The target is an iron-dependent alcohol dehydrogenase from Bacillota, possibly just one domain of it.

Target sequence: MDNFTFYAPTYFDFGKGSVAHVADLIKQFGGGKVLLHYGGGSIKRSGLYDEITKILTKASIPYVELGGVKPNPRSGLVYEGIDLCKKEGVDFILAVGGGSTIDSSKAIAAGSVYDGDYLDFYRGKEKITKALPIGTVLTIAAAGSEGSPNTVITDESTGLKKGSRGECLRPKFSIMDPSFPLWLRL

Starting minibinder: QSPIERVLDQFEDPDDRREGERIVRRRLKKDDSPDARTSIILTALVMVFKSEERQEAREKARQ

Predicted complex (target, then binder):
């Protein structure tokens, strides 16, 4: 199979070894200090975590981490991500995972440049008009969030899923490297 | 040539191509927006990759 690239509002990069492009893509889209955001242990077991952190370190890209995204991403972890990004001066979010991790990253990206409570965006009080840039390394094909303006978070105060959107939330790039396990949903 | 057609052209196995075309057609019937087409491209890319894995396994079994 040949490597494959195409243009949309998001730059897509599919191919064996394409994760090696992640540092250059972060720099191309203006990233200086990265939040590495991910879910459970699967990316560590597959070796994807070790490969990404090696690439970022070799490229001298400083980063901080926030793991633990659950399948229905929770409002509490997003608050932690926002606080971390503001404290550390994060200017780019790298989401490693599927739709839940990407939606959590979108919420953090919007909240990190907003002076109010980020749940305002999910409660219909405010529109998302700016956000930190986001890139993705996918572990699930066709999650939907890897190229879309949409984000869904579980509001833990009510237990309800809430959606929001903004064109600025579309990831700048999405990498799919089949050298690592990829789950397919048909 | 559209990106969807470019991906489908990467199939070497004709049965796998036919299945890929069926899934693409079904998904486009539900939603043919630009964002939906992006997701279809990504699904098809993984299907081509897995088709190649199956082809390689069959070739090894014949050796």
């Amino acid at each position: 199979m040949d490597n494959f690239t195409f243009y949309a509002p998001t730059y897509f990069d599919f191919g064996k070894g394409s994760v090696a492009h992640v540092a250059d893509l972060i720099k191309q889209f203006g990233g200086g200090k990265v939040l590495l955001h991910y879910g459970g242990g699967s990316i560590k077991r597959s070796g994807l975590y070790d490969e990404i952190t090696k690439i970022l370190t070799k490229a001298s890209i400083p980063y901080v981490e926030l793991g633990g995204v659950k399948p229905n991403p929770r409002s509490g972890l997003v608050y932690e991500g926002i606080d971390l990004c503001k404290k550390e001066g994060v200017d780019f979010i790298l989401a490693v995972g599927g739709g839940s991790t990407i939606d959590s990253s979108k919420a953090i990206a919007a909240g990190s440049v907003y002076d109010g409570d980020y749940l305002d965006f999910y409660r219909g009080k405010e529109k998302i008009t700016k956000a930190l840039p986001i890139g993705t390394v996918l572990t699930i094909a066709a999650a939907g969030s890897e190229g879309s303006p949409n984000t869904v978070i579980t509001d833990e105060s009510t237990g309800l899923k809430k959606g929001s959107r903004g064109e600025c939330l579309r990831p700048k790039f999405s990498i799919m490297d089949p050298s690592f396990p990829l789950w397919l949903r048909l | 040539q559209s990106p969807i057609e470019r991906v489908l052209d990467q199939f070497e196995d004709p049965d796998d191509r036919r299945e890929g075309e069926r899934i693409v057609r079904r998904r486009l019937k539900k939603d043919d927006s630009p964002d939906a087409r992006t997701s279809i491209i990504l699904t098809a890319l993984v299907m081509v990759f897995k088709s190649e894995e199956r082809q390689e396994a069959r070739e090894k079994a014949r050796q």

All structures and binding outcomes here are computed predictions, with no experiment behind them.

The first candidate makes the edit R26->Y in the binder's second helix, and this form is predicted to grip the target far less tightly. The arginine only grazes the target's L186, yet with tyrosine in its place the binder has no reliable docked position. So faint a contact doesn't explain so large a loss. Trading a flexible, charged side chain for a stiff ring may disturb the binder itself. The starting design stays.

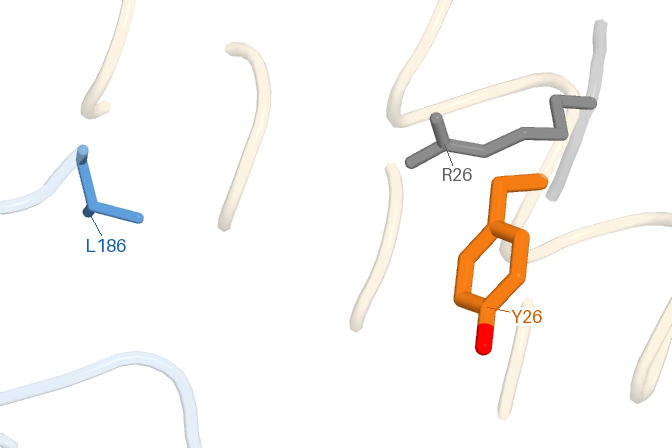
R26->Y beside the target's L186, with the old side chain in gray, the new one in orange and target residues in blue. Dashes in these pictures mark polar contacts in a single prediction; some don't hold up in repeat predictions, and the text doesn't count them.

Next comes K50->R, in the third helix, which should come out about level with the starting design. The lysine brushes the target's L182, while the arginine hydrogen bonds to that residue's backbone, and the binder's L42 picks up the target's A142. Both side chains are long and positive, which may be why either will do. An extra hydrogen bond need not bring a gain, and the edit is not kept.

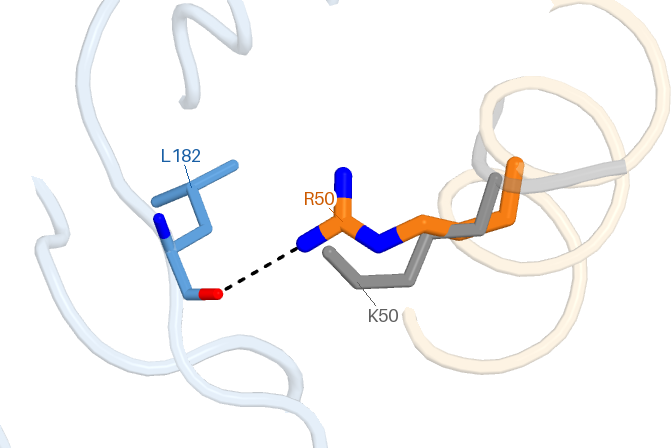
K50->R with the target's L182.

The following candidate combines R27->K in the second helix with T38->A, V48->A and F49->Y in the third, and predicted affinity goes up. Where R27 only skimmed the target's R185, K27 hydrogen bonds to its backbone and lies against L186. Next door, the binder's R26 gains a hydrogen bond to the backbone of L186. A38 keeps the target's F12 but gives up F6, A48 still touches M1, and Y49 meets M1, K16 and P178 just as the phenylalanine did.

Elsewhere, the binder's Q10 settles against the target's M1 and F4, while L42 loses F6 and T43 loses L184. Positive side chains suit exposed backbone oxygens, so better anchoring at the end of the target chain is a plausible reason for the gain, but no single edit can be credited. All four are carried forward.

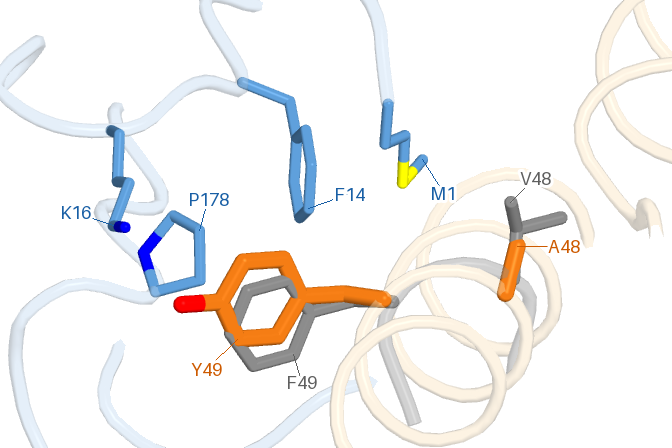
F49->Y and V48->A with the target's M1, F14, K16 and P178.

The L45->F mutant, altered in the third helix, should bind much less avidly than the best design so far. The leucine fits among the target's M1, F4 and F14, whereas the phenylalanine reaches only F14. The binder's Q10 also loses F4, and L42 finds new partners in F14, L138 and M176. This patch is greasy and aromatic, so a ring might seem a natural match, but its bulk probably pushes the binder out of its seat. Leucine stays.

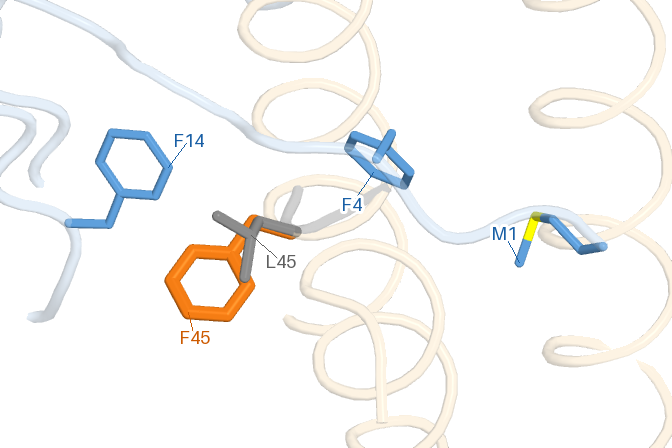
L45->F among the target's M1, F4 and F14.

When introduced together, Q10->N, R26->I, K27->D and L45->F are predicted to impair binding severely. No trustworthy complex emerges, so only the old contacts can guide us. Q10, in the first helix, hydrogen bonded to the backbone of the target's D2, which the shorter asparagine may not reach. R26 and K27 bonded to the backbone of L186 and R185, and neither isoleucine nor aspartate has a side chain suited to that job. L45->F was already costly alone, so the share of the other edits is unknown. None is kept.

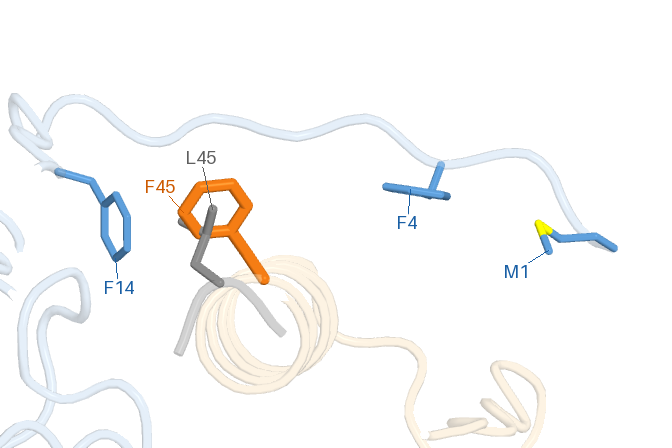
L45->F, one of this candidate's edits, with the target's M1, F4 and F14.

With R6->Y and Q10->R in the first helix and I41->L and L42->F in the third, the binder's modelled hold on the target loosens drastically. Again, the binder cannot be placed with confidence. R6 had rested on the target's F4 and hydrogen bonded to the backbone of T5, Q10 had held M1, D2 and F4, I41 had covered F6, and L42 had met F12 and E146. Larger or differently shaped side chains may crowd this stretch of the target, though the damage can't be assigned to any one of them. All are dropped.

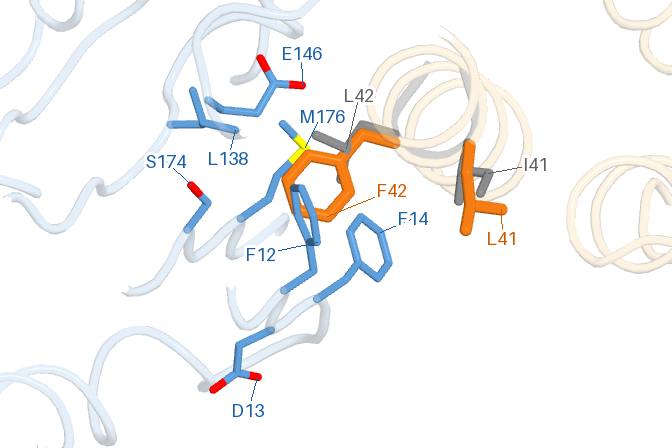
L42->F and I41->L near the target's F12, F14, L138, E146 and M176.

The E52->D form, changed in the third helix, is predicted to grip the target about as tightly as the best design so far. Aspartate touches the target's M1 and hydrogen bonds to its backbone, just as glutamate does. The acidic group seems able to reach from either length of side chain. With nothing gained, E52 remains.

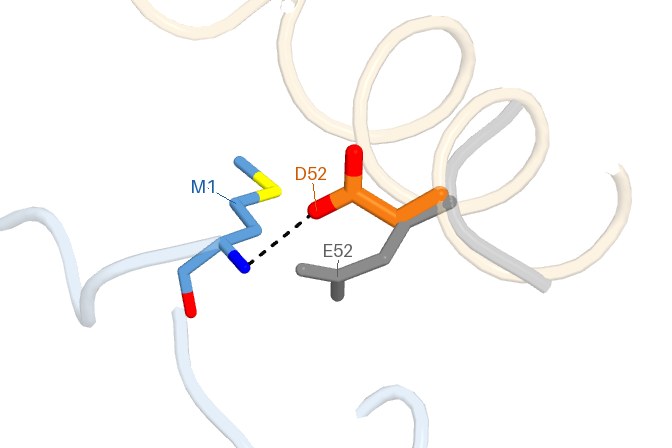
E52->D next to the target's M1.

A candidate with V7->A in the first helix and I41->T in the third should come out ahead of the best design so far. A7 still touches the target's F4, as the valine did. T41 keeps the isoleucine's contact with F6 and adds F4, and the binder's P3 now reaches F6 too. Both side chains have shrunk, yet the binder covers more of these rings, which suggests that less bulk lets the helices sit closer to the target's strand. The edits were not tried separately, and both are carried forward.

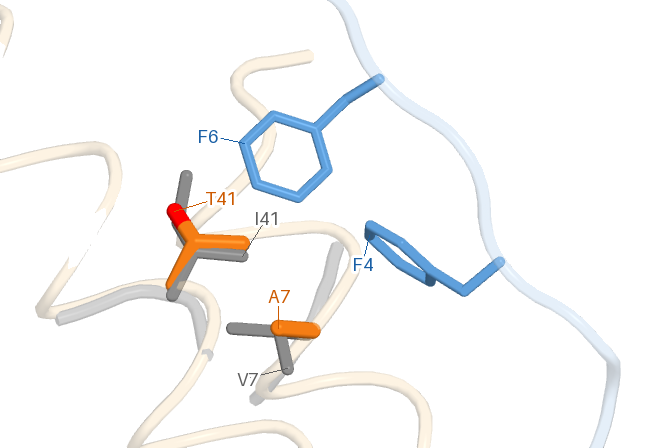
I41->T and V7->A with the target's F4 and F6.

Predicted affinity also rises for the T43->V variant, in the third helix. The threonine, which by now is back against the target's L184, gives way to a valine that nestles against A141 and A142. The binder's I23 loses its contact with L186. Valine has nearly the shape of threonine, with a methyl in place of the hydroxyl, so it probably suits this nonpolar loop by offering carbon where a polar group had no evident partner. This becomes the best design so far.

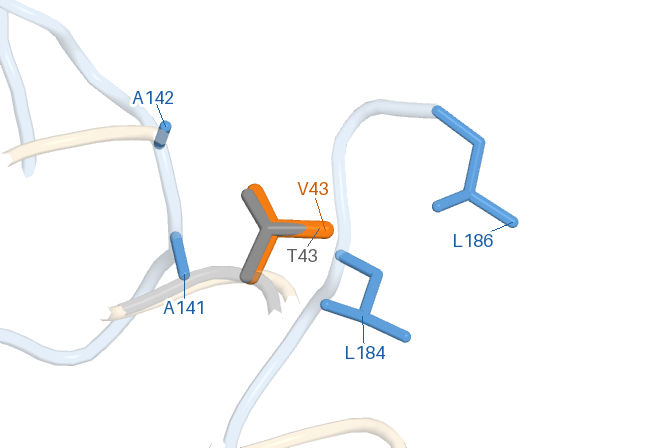
T43->V with the target's A141, A142, L184 and L186.

The K27->L mutant should bind far less avidly than that design, and it yields no dependable binding pose. The lysine did two jobs, lying along the target's L186 and hydrogen bonding to the backbone of R185. Leucine could supply the greasy contact, but its side chain cannot make the hydrogen bond. Since this edit comes alone, it is good evidence that the position wants a long side chain with a positive tip. K27 stays.

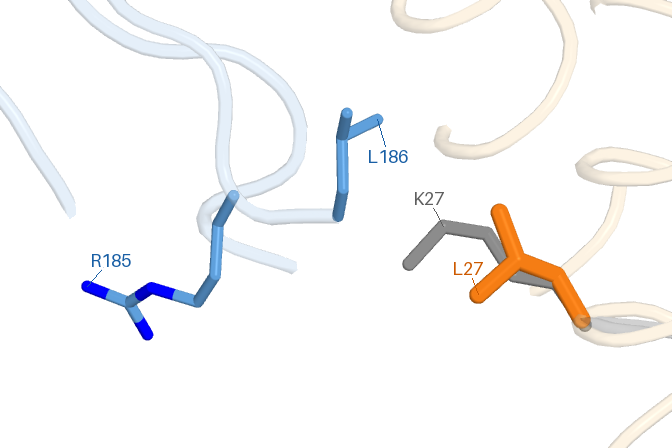
K27->L, overlaid on the earlier design's pose, with the target's R185 and L186.

Introduced as a pair in the second helix, I23->V and K27->R are predicted to impair binding. Locally, little looks amiss: R27 keeps the lysine's contacts with the target's R185 and L186, and V23 rests on L186, which the isoleucine hardly reached. The losses are in the third helix, where the binder's V43 trades A141 for L184 and V46 lets go of M176 and L182. The pair may tilt the binder away from its nonpolar contacts, though either edit could be responsible. Neither is kept.

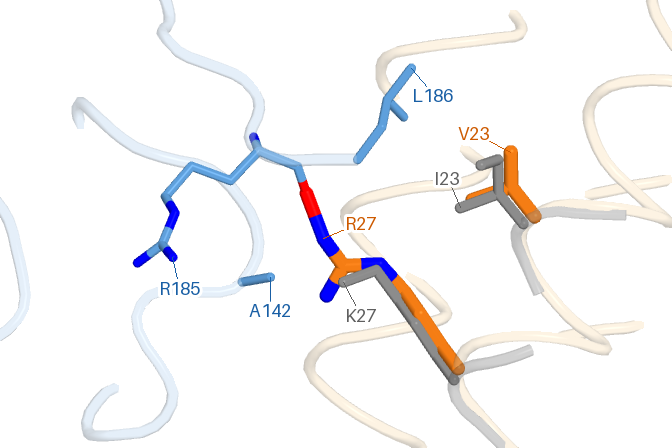
K27->R and I23->V with the target's A142, R185 and L186.

With Q10->N, V46->F, A48->R and Y49->I, the predicted hold on the target slackens sharply, leaving no credible docked structure. In the third helix, V46 had been tucked among the target's A141, M176, L182 and L184, where a phenyl ring may not fit. A48->R puts a long, charged side chain where a methyl met M1, and Y49->I removes the ring that spanned M1, K16 and P178. Q10->N again shortens the link to the target's D2. Any of these could contribute, and all are discarded.

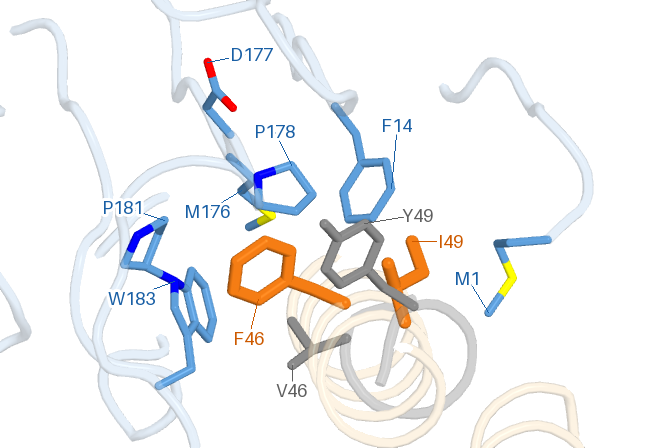
V46->F and Y49->I near the target's M1, F14, M176, P178 and W183.

The form carrying R6->K and A38->T is expected to grip much less tightly. R6 lay on the target's F4 and hydrogen bonded to the backbone of T5, but K6 makes no lasting contact. T38 touches F12 as the alanine did. Meanwhile, the binder's T41 loses F4, V43 moves from A141 to L184, V46 loses M176, and I23 regains L186.

Arginine's flat, charged tip can both lie on a ring and donate hydrogen bonds, a combination lysine imitates poorly. That makes R6->K a reasonable suspect, although the extra bulk at position 38 could also shift the binder. Both edits are dropped.

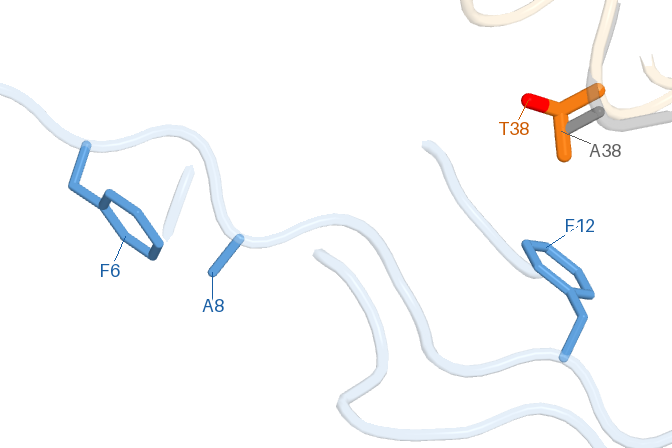
A38->T with the target's F6, A8 and F12.

A candidate with R6->N, D35->W, T41->F and E52->M should fall far behind the best design so far, and its position on the target is unresolved. In the third helix, D35 had touched the target's S148 and formed a salt bridge with R170, which tryptophan cannot do. The edits also replace the side chains that hydrogen bonded to the backbone of T5 and M1, and put a ring where the small T41 met F4 and F6. Lost polar anchors and added bulk are both plausible causes. The best design so far stands.

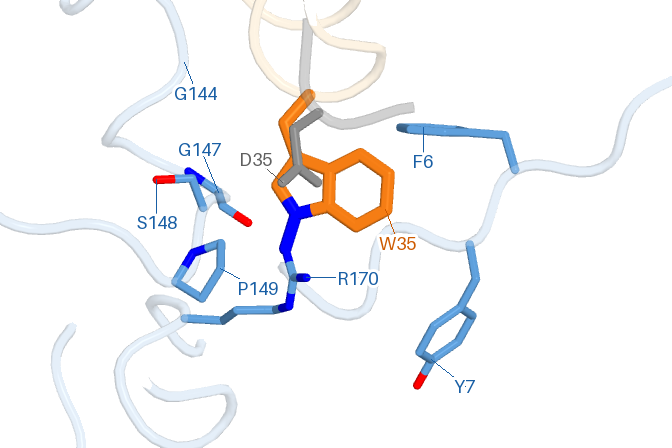
D35->W near the target's F6, Y7, S148, P149 and R170.

Predicted affinity drops steeply for the variant with S39->V, L42->F, Y49->A and E52->D, all in the third helix. It too lacks a convincing pose. S39 had touched the target's A142 and hydrogen bonded to E146, and valine has no hydroxyl to offer. L42->F enlarges a side chain seated against F6, F12 and E146, while Y49->A removes most of the surface that met M1, K16 and P178. E52->D was neutral alone in an earlier design, so suspicion falls on the other three. None is kept.

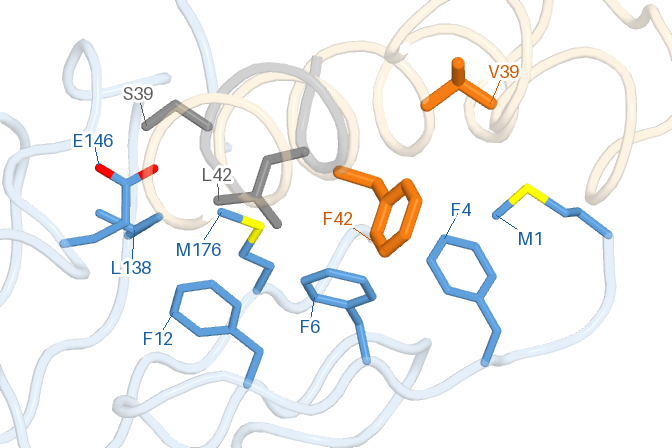
L42->F and S39->V near the target's F4, F6, F12, E146 and M176.

The best design overall is the one that gained T43->V. It carries V7->A, R27->K, T38->A, I41->T, T43->V, V48->A and F49->Y, and is predicted to bind far better than the starting design, with a confidently modelled interface.

Final sequence: QSPIERALDQFEDPDDRREGERIVRRKLKKDDSPDARASITLVALVMAYKSEERQEAREKARQ

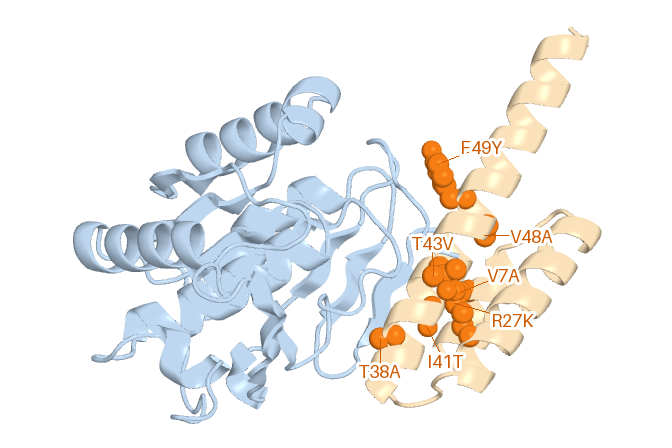
The final complex, with the target in pale blue, the binder in pale orange and the side chains that differ from the start as orange spheres.

For this target, the predictions favor a third helix that lays small and medium side chains over a largely nonpolar surface. The binder's L42 and L45 sit among the target's phenylalanines, with leucine clearly preferred to a ring at 45. V43 supplies nonpolar contact with the target's A141 and A142, V46 fits among A141, M176, L182 and L184, and Y49 spreads a ring across M1, K16 and P178. Small residues at binder positions 7, 38, 41 and 48 are favored as well, though they were only tried alongside other edits.

Around that core, the predictions favor polar side chains that can reach the target's backbone: R6 to T5, Q10 to D2, K27 to R185, lysine or arginine at 50 to L182, and either acid at 52 to M1. The binder's D35 and S39 pair with the target's R170 and E146, and R26 is worth keeping even though its contacts don't show why. What the predictions advise against is adding aromatic bulk to the core or trading these polar anchors for greasy side chains, most clearly at positions 45 and 27.